Biochemist: How does a nanobody grip a patch where oily rings lie beside charged carboxylates and exposed backbone? That is the problem on this gammaproteobacterial GTP cyclohydrolase 1 type 2.

The target reads: MEFKLEIYAPASEVIAIRDALNSAGAGVVGNYDSVISIVKISGFWRPNSKAQPVTGSKGEINFGEEVRIDVRCKKERVQAALDAVRAVHPYEEPAINILPLYNHEFN

The starting nanobody reads: QVQLVESGGGLVQPGGSLRLSCAASRSLSSFYATGWYRQAPGKERESVASHNRNSGPKYADSVKGRFTISRDNAKNTVYLQMNSLKPEDTAVYYCTTELGFGHGASWGQGTQVTVSS

Computed backbone of the complex, before any changes:
Amino acid sequence: MEFKLEIYAPASEVIAIRDALNSAGAGVVGNYDSVISIVKISGFWRPNSKAQPVTGSKGEINFGEEVRIDVRCKKERVQAALDAVRAVHPYEEPAINILPLYNHEFN
Amino acid sequence: QVQLVESGGGLVQPGGSLRLSCAASRSLSSFYATGWYRQAPGKERESVASHNRNSGPKYADSVKGRFTISRDNAKNTVYLQMNSLKPEDTAVYYCTTELGFGHGASWGQGTQVTVSS
Repeated sequence: MEFKLEIYAPASEVIAIRDALNSAGAGVVGNYDSVISIVKISGFWRPNSKAQPVTGSKGEINFGEEVRIDVRCKKERVQAALDAVRAVHPYEEPAINILPLYNHEFN
Repeated sequence: QVQLVESGGGLVQPGGSLRLSCAASRSLSSFYATGWYRQAPGKERESVASHNRNSGPKYADSVKGRFTISRDNAKNTVYLQMNSLKPEDTAVYYCTTELGFGHGASWGQGTQVTVSS
């Protein structure tokens, strides 16, 4: 059974995350390794009253860009892939979606 | 994880200059914002200088014209050039970075700046 991992990160971190995923056996498709897809993301966030934003303004809506890195991973490699990504990821709690794939059930 | 290491603090006479450095463990392009805060004894931390991707540098009124924030992307380093230093600039200076998308800010350990005769 395979999974899709969706890893959100700054675009500058893509190569480090690709290599971490590959070291854990994620992104192997047939005779190819290091197979990832990159999706550009734009988004908003607003610091609450307890945040200390670097720009000094609480309550302002911020806008920014990052990427979503998509990778296929066999079930037995998923935990190793997550651990490897978290070891290199700049975020303490990166957003990572873990989605089961049912492609094997259909031809 | 982001690591930030400040350097360049020290003792300086009034009217003197210092340049603070903050080496980041990540590319500066990974951050939505970078900046400097300071905290004098018995006072709250205050923003001194900051920069984000959407706007140019911002400075506290008390340092405008004397302090300049800058960066060297090749070295992953943020700078604070402090000129015409005054005794009221005495504080621990902290480098800060904000990742964006709700992932908060990282802080260095701080570097002491003391302005006295």

Structural biologist: It has to cover greasy surface while giving buried polar groups partners. All structures and binding effects here come from prediction rather than experiment. Numbering is sequential, with no antibody scheme.

Biochemist: Is the S30F/S50T candidate a stronger binder?

Structural biologist: No, it is predicted to be weaker. These edits enlarge serines in CDR1 and CDR2, but neither this candidate nor the start docks convincingly, so contacts offer no explanation.

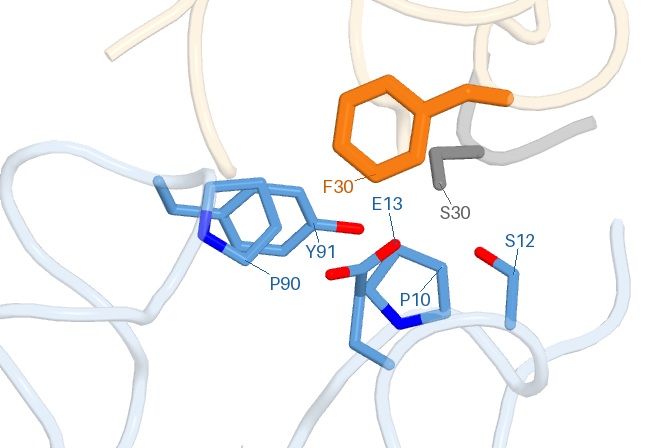
S30F near target Pro10, Ser12 and Glu13, with old side chains gray, new ones orange and target residues blue. Throughout, dashed lines are the polar contacts of just the one model drawn; only those that persist from model to model count as bonds in the text.

Biochemist: How does G100I compare with the best design so far?

Structural biologist: It probably underperforms. Isoleucine puts branched bulk at a flexible CDR3 position, and the pose remains unresolved.

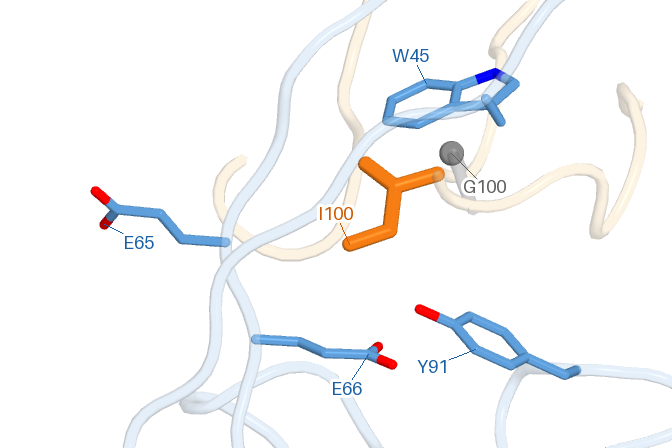
G100I with target Trp45, Glu65, Glu66 and Tyr91.

Biochemist: In what direction, if any, would S30A/G100L move binding?

Structural biologist: Predicted binding stays put. A pose does emerge, with binder Ala30 against target Pro10, binder Leu100 against Pro10 and Tyr91, and both backbones hydrogen-bonding to that tyrosine. Still, we keep the start.

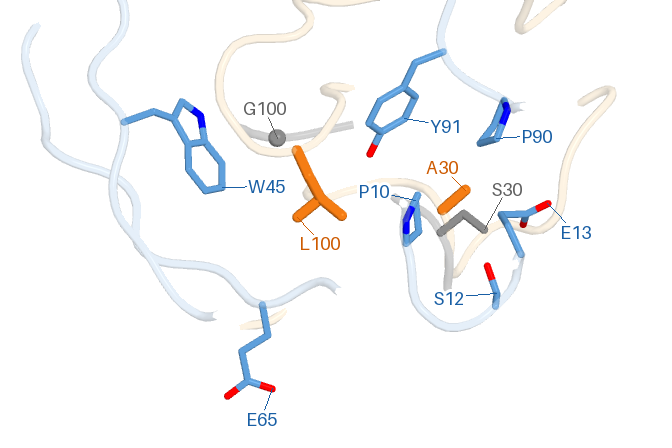
S30A/G100L with target Pro10, Trp45 and Tyr91.

Biochemist: Does H103V/A105R help, hurt or do neither?

Structural biologist: It hurts, in the prediction. CDR3 trades histidine for a hydrophobe and gains a positive charge nearby, with no reliable pose to show why that costs it.

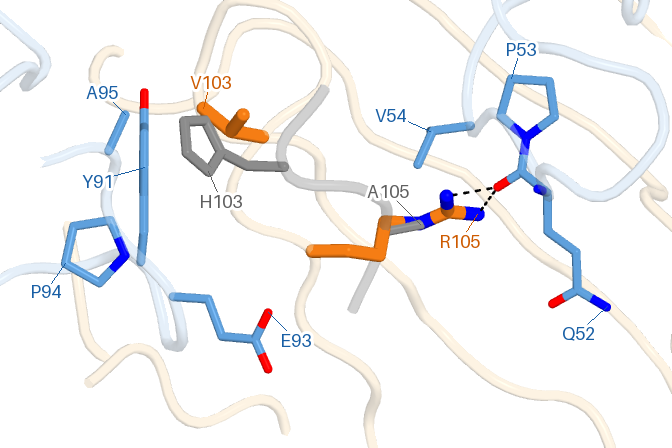
H103V/A105R with target Gln52, Pro53 and Tyr91.

Biochemist: Does L99F/H103R retain less affinity than the best design so far?

Structural biologist: No, it is predicted to hold far more, and we carry both edits forward. The previously unsettled CDR3 now nestles Phe99 against target Pro10, Pro90 and Tyr91. Binder Arg103 lies against target Tyr8 and Tyr91 and forms a salt bridge with Glu66. Aromatic faces suit proline rings, and arginine can lie along a tyrosine while pairing with an acid. Either edit, or both, could supply the gain.

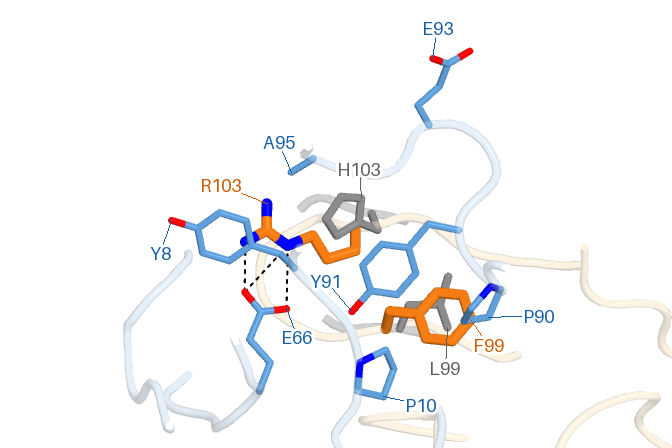
L99F/H103R with target Tyr8, Pro10, Glu66, Pro90 and Tyr91.

Biochemist: Does R26S/R103K bind less or more avidly?

Structural biologist: Far less avidly, by prediction, and the pose dissolves. Arg26 in CDR1 normally pairs with target Glu13, hydrogen-bonds to the Val88 backbone and rests on Pro90. Serine lacks that reach and charge, while lysine at binder position 103 lacks arginine's flat guanidinium. Their effects can't be separated.

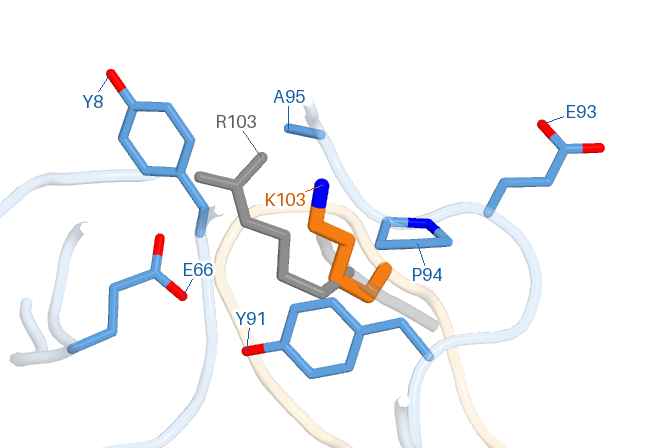
R103K with target Tyr8, Glu66 and Tyr91.

Biochemist: Is G35N/R103L a stronger binder?

Structural biologist: No, it is modelled as far weaker, without a dependable pose. Leucine cannot form the salt bridge to target Glu66, and asparagine may crowd the spot where CDR1's Gly35 grazes target Val54.

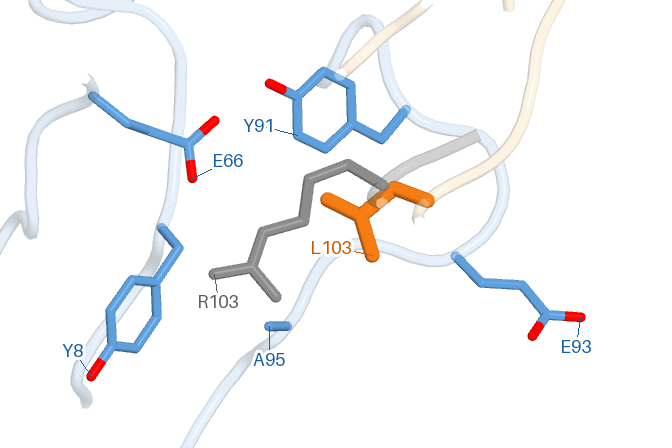
R103L with target Tyr8, Glu66 and Tyr91.

Biochemist: How does F99N/F101Y measure up?

Structural biologist: It probably underperforms badly, and the docking becomes uncertain. Asparagine removes the ring covering target Pro10, Pro90 and Tyr91. Binder Phe101 sits against target Ser42, Gly43, Trp45 and Gly64 through Glu66, where an extra hydroxyl might not fit. Either change could be responsible.

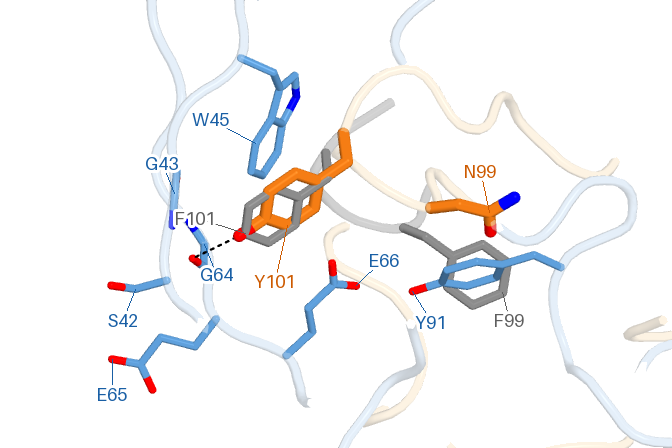
F99N/F101Y with target Gly43, Trp45, Glu66 and Tyr91.

Biochemist: Which way would G35Y/S50P move binding?

Structural biologist: Sharply downward, in the prediction. Binder Tyr35 reaches target Pro53 and Val54 and hydrogen-bonds to the Thr55 backbone. But binder Pro50 gives up serine's contact with Val54 and Thr55, while binder Ala33, Tyr37 and Ser47 lose their hold on Val54. The new contacts seem to come at the price of shifting this target loop out of its seat.

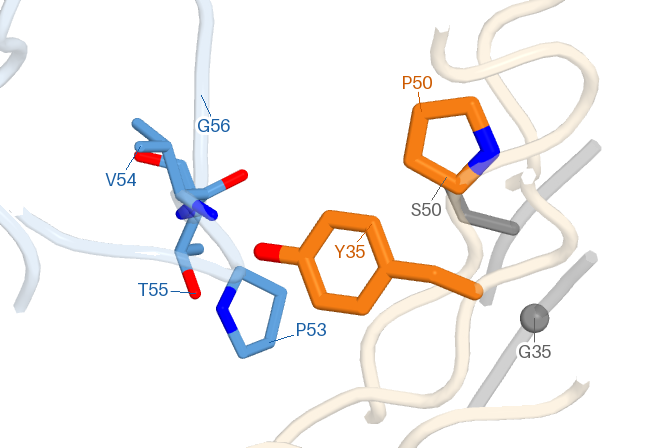
G35Y/S50P with target Pro53, Val54 and Thr55.

Biochemist: Would you rate G102Y/R103H helpful, harmful or neutral?

Structural biologist: Very harmful to predicted binding. Binder Gly102 skims target Trp45, whereas tyrosine meets Ala95. Binder His103 still touches target Tyr91, but drops Tyr8 and offers Glu66 a hydrogen bond instead of a salt bridge. Binder Ser47 also loses its bond to the target backbone. Weaker charge pairing may contribute, though Arg103 is never replaced alone.

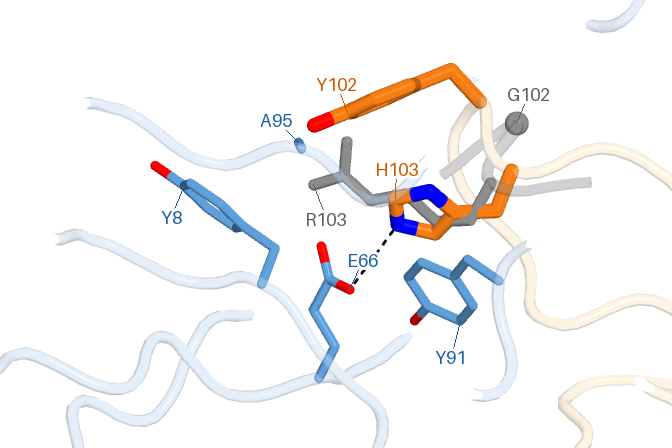
G102Y/R103H with target Tyr8, Glu66, Tyr91 and Ala95.

Biochemist: Does N54V retain less affinity?

Structural biologist: No, predicted affinity is about the same. Asn54 in CDR2 hydrogen-bonds to the backbone of target Phe63, which valine merely brushes. That bond apparently adds little, perhaps because water serves equally well. We keep asparagine.

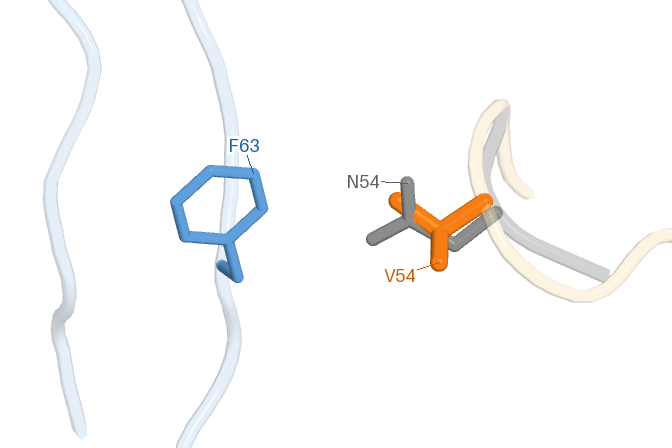
N54V beside target Phe63.

Biochemist: Does A33L bind less or more avidly?

Structural biologist: Far less avidly, according to the prediction. Ala33 in CDR1 fits against target Val54, yet the larger leucine only grazes Val54 and Thr55. Binder Ser47 and Glu98 lose hydrogen bonds to the Val54 backbone, and binder Lys58 loses one to target Ser57. The extra bulk probably props the surfaces apart, and new contacts at the binder's N-terminus don't compensate.

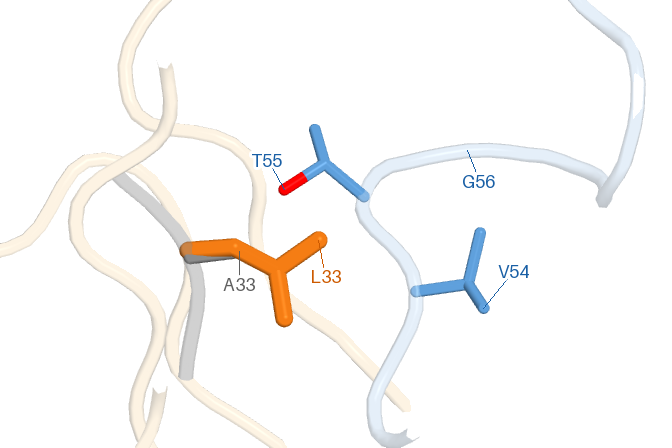
A33L with target Val54, Thr55 and Gly56.

Biochemist: Is N54L/G100L a stronger binder?

Structural biologist: No, it is predicted to be far weaker, with no settled pose. Binder Asn54's bond to target Phe63 already looks dispensable, so I suspect crowding, perhaps where binder Gly100 skims target Trp45. But Leu100 is tolerated in S30A/G100L, so that cost would depend on context, and Leu54 may contribute.

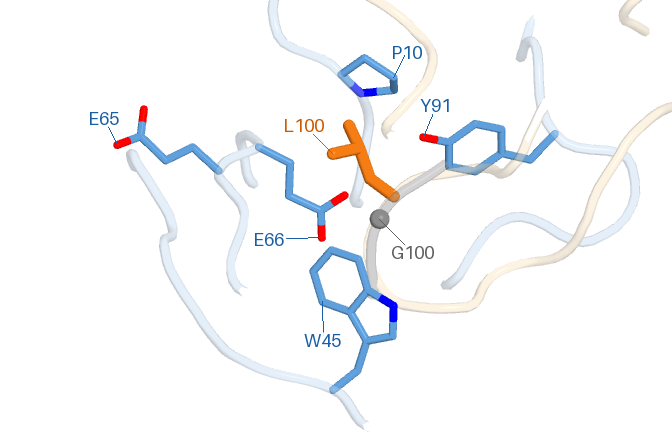
G100L with target Pro10, Trp45 and Tyr91.

Biochemist: How does Y32Q/E98H compare with the best design so far?

Structural biologist: It probably underperforms. Glutamine in CDR1 still meets target Trp45, though without a ring. Histidine in CDR3 touches target Thr55, surrendering glutamate's packing and backbone hydrogen bond at Val54. Binder Ala33 and Tyr37 also leave Val54 while Ala105 and Trp107 meet target Pro53, suggesting that the loop slips.

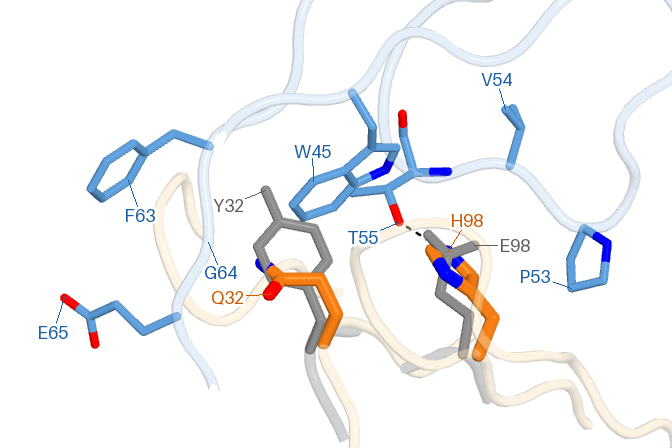
Y32Q/E98H with target Trp45, Val54 and Thr55.

Biochemist: Where would R26K/T97A take binding?

Structural biologist: Downward, as modelled. Binder Lys26 preserves the links to target Glu13 and Val88 but loses Pro90, so charge may be only part of arginine's job. Binder Ala97 grazes target Val54 just as threonine does. Elsewhere, binder Phe99 leaves target Pro10 and the grip on Val54 loosens, and neither edit can be singled out.

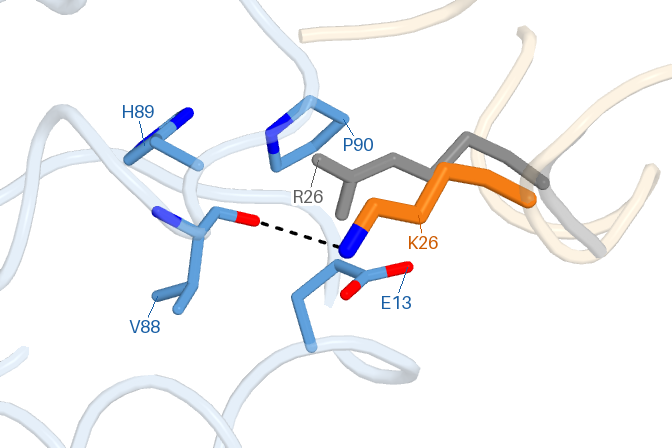
R26K with target Glu13, Val88 and Pro90.

Biochemist: Does A105T help, hurt or do neither?

Structural biologist: It helps predicted binding and joins the best design so far. Neither side chain at this CDR3 position keeps a lasting contact with the target, so contacts don't explain the gain. Threonine might steady the loop.

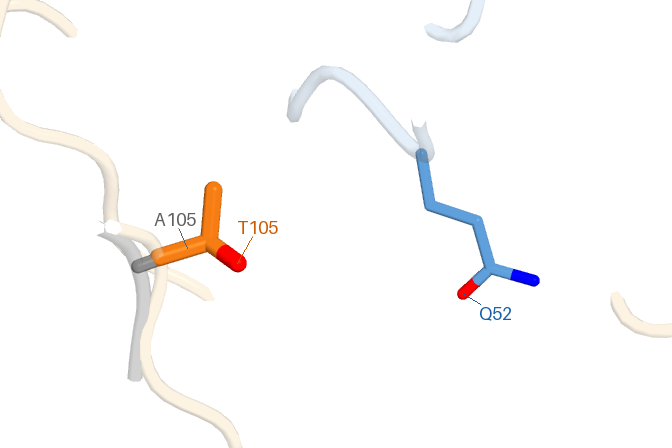
A105T near target Gln52.

Biochemist: Does N52T/R53V retain less affinity?

Structural biologist: No, it is expected to hold more, and both edits stay. Binder position 52 brushes target Thr55 before and after, and position 53 makes no persistent contact. Branched side chains could favor a useful CDR2 shape, but that is conjecture.

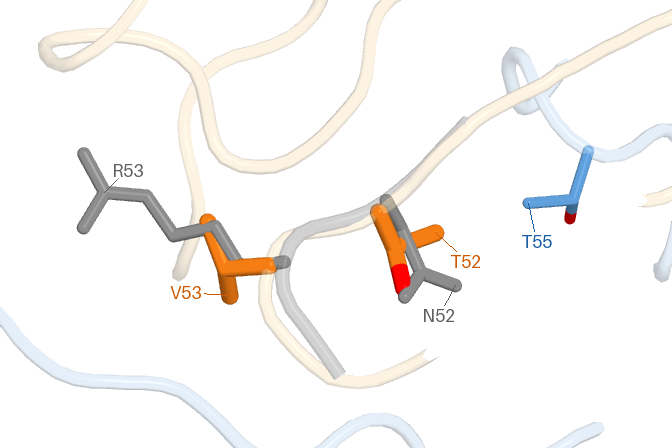
N52T/R53V near target Thr55.

Biochemist: Does Y32I bind less or more avidly?

Structural biologist: Less avidly, by prediction. Binder Tyr32 spans target Trp45 and Asn62, while isoleucine keeps only Trp45. A new contact between binder Glu98 and target Pro53 doesn't make up for it. The broad ring seems to cover this surface better, consistent with Y32Q/E98H.

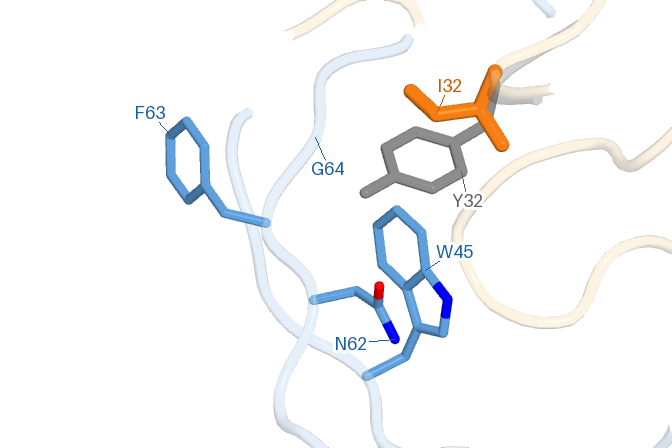
Y32I with target Trp45, Asn62, Phe63 and Gly64.

Biochemist: Which design comes out best overall?

Structural biologist: The one carrying N52T/R53V/L99F/H103R/A105T. It is predicted to bind far better than the start, with moderate confidence in the interface.

Its sequence is: QVQLVESGGGLVQPGGSLRLSCAASRSLSSFYATGWYRQAPGKERESVASHTVNSGPKYADSVKGRFTISRDNAKNTVYLQMNSLKPEDTAVYYCTTEFGFGRGTSWGQGTQVTVSS

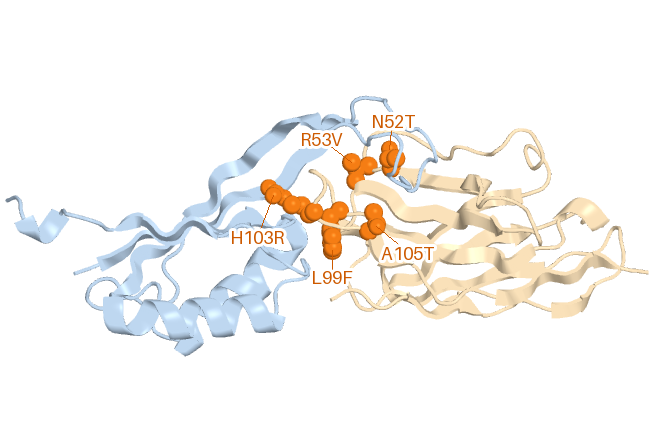
The whole final complex, target pale blue and binder pale orange, with side chains that differ from the start as orange spheres.

Biochemist: So what does this target want?

Structural biologist: The predictions favor aromatic cover flanked by arginines. Binder Phe99 covers target Pro10, Pro90 and Tyr91, while binder Phe101 and Tyr32 meet target Trp45. Binder Arg26 and Arg103 pair with target Glu13 and Glu66 respectively, each also lying against a ring. Binder Ser30 adds hydrogen bonds to target Ser12 and Glu13.

Around target Val54, they favor a close fit from small binder residues at 33, 35 and 50, with Tyr37, Ser47, Lys58 and Glu98 hydrogen-bonding to that loop's backbone. Binder position 54 tolerates valine, and Thr52 with Val53, plus Thr105, are preferred for unclear reasons.

They disfavor bulk at binder position 33, losing the ring at 32, and, less certainly because those edits come paired, enlarging the glycines at 35, 100 and 102 or replacing Arg26, Phe99, Phe101 or Arg103.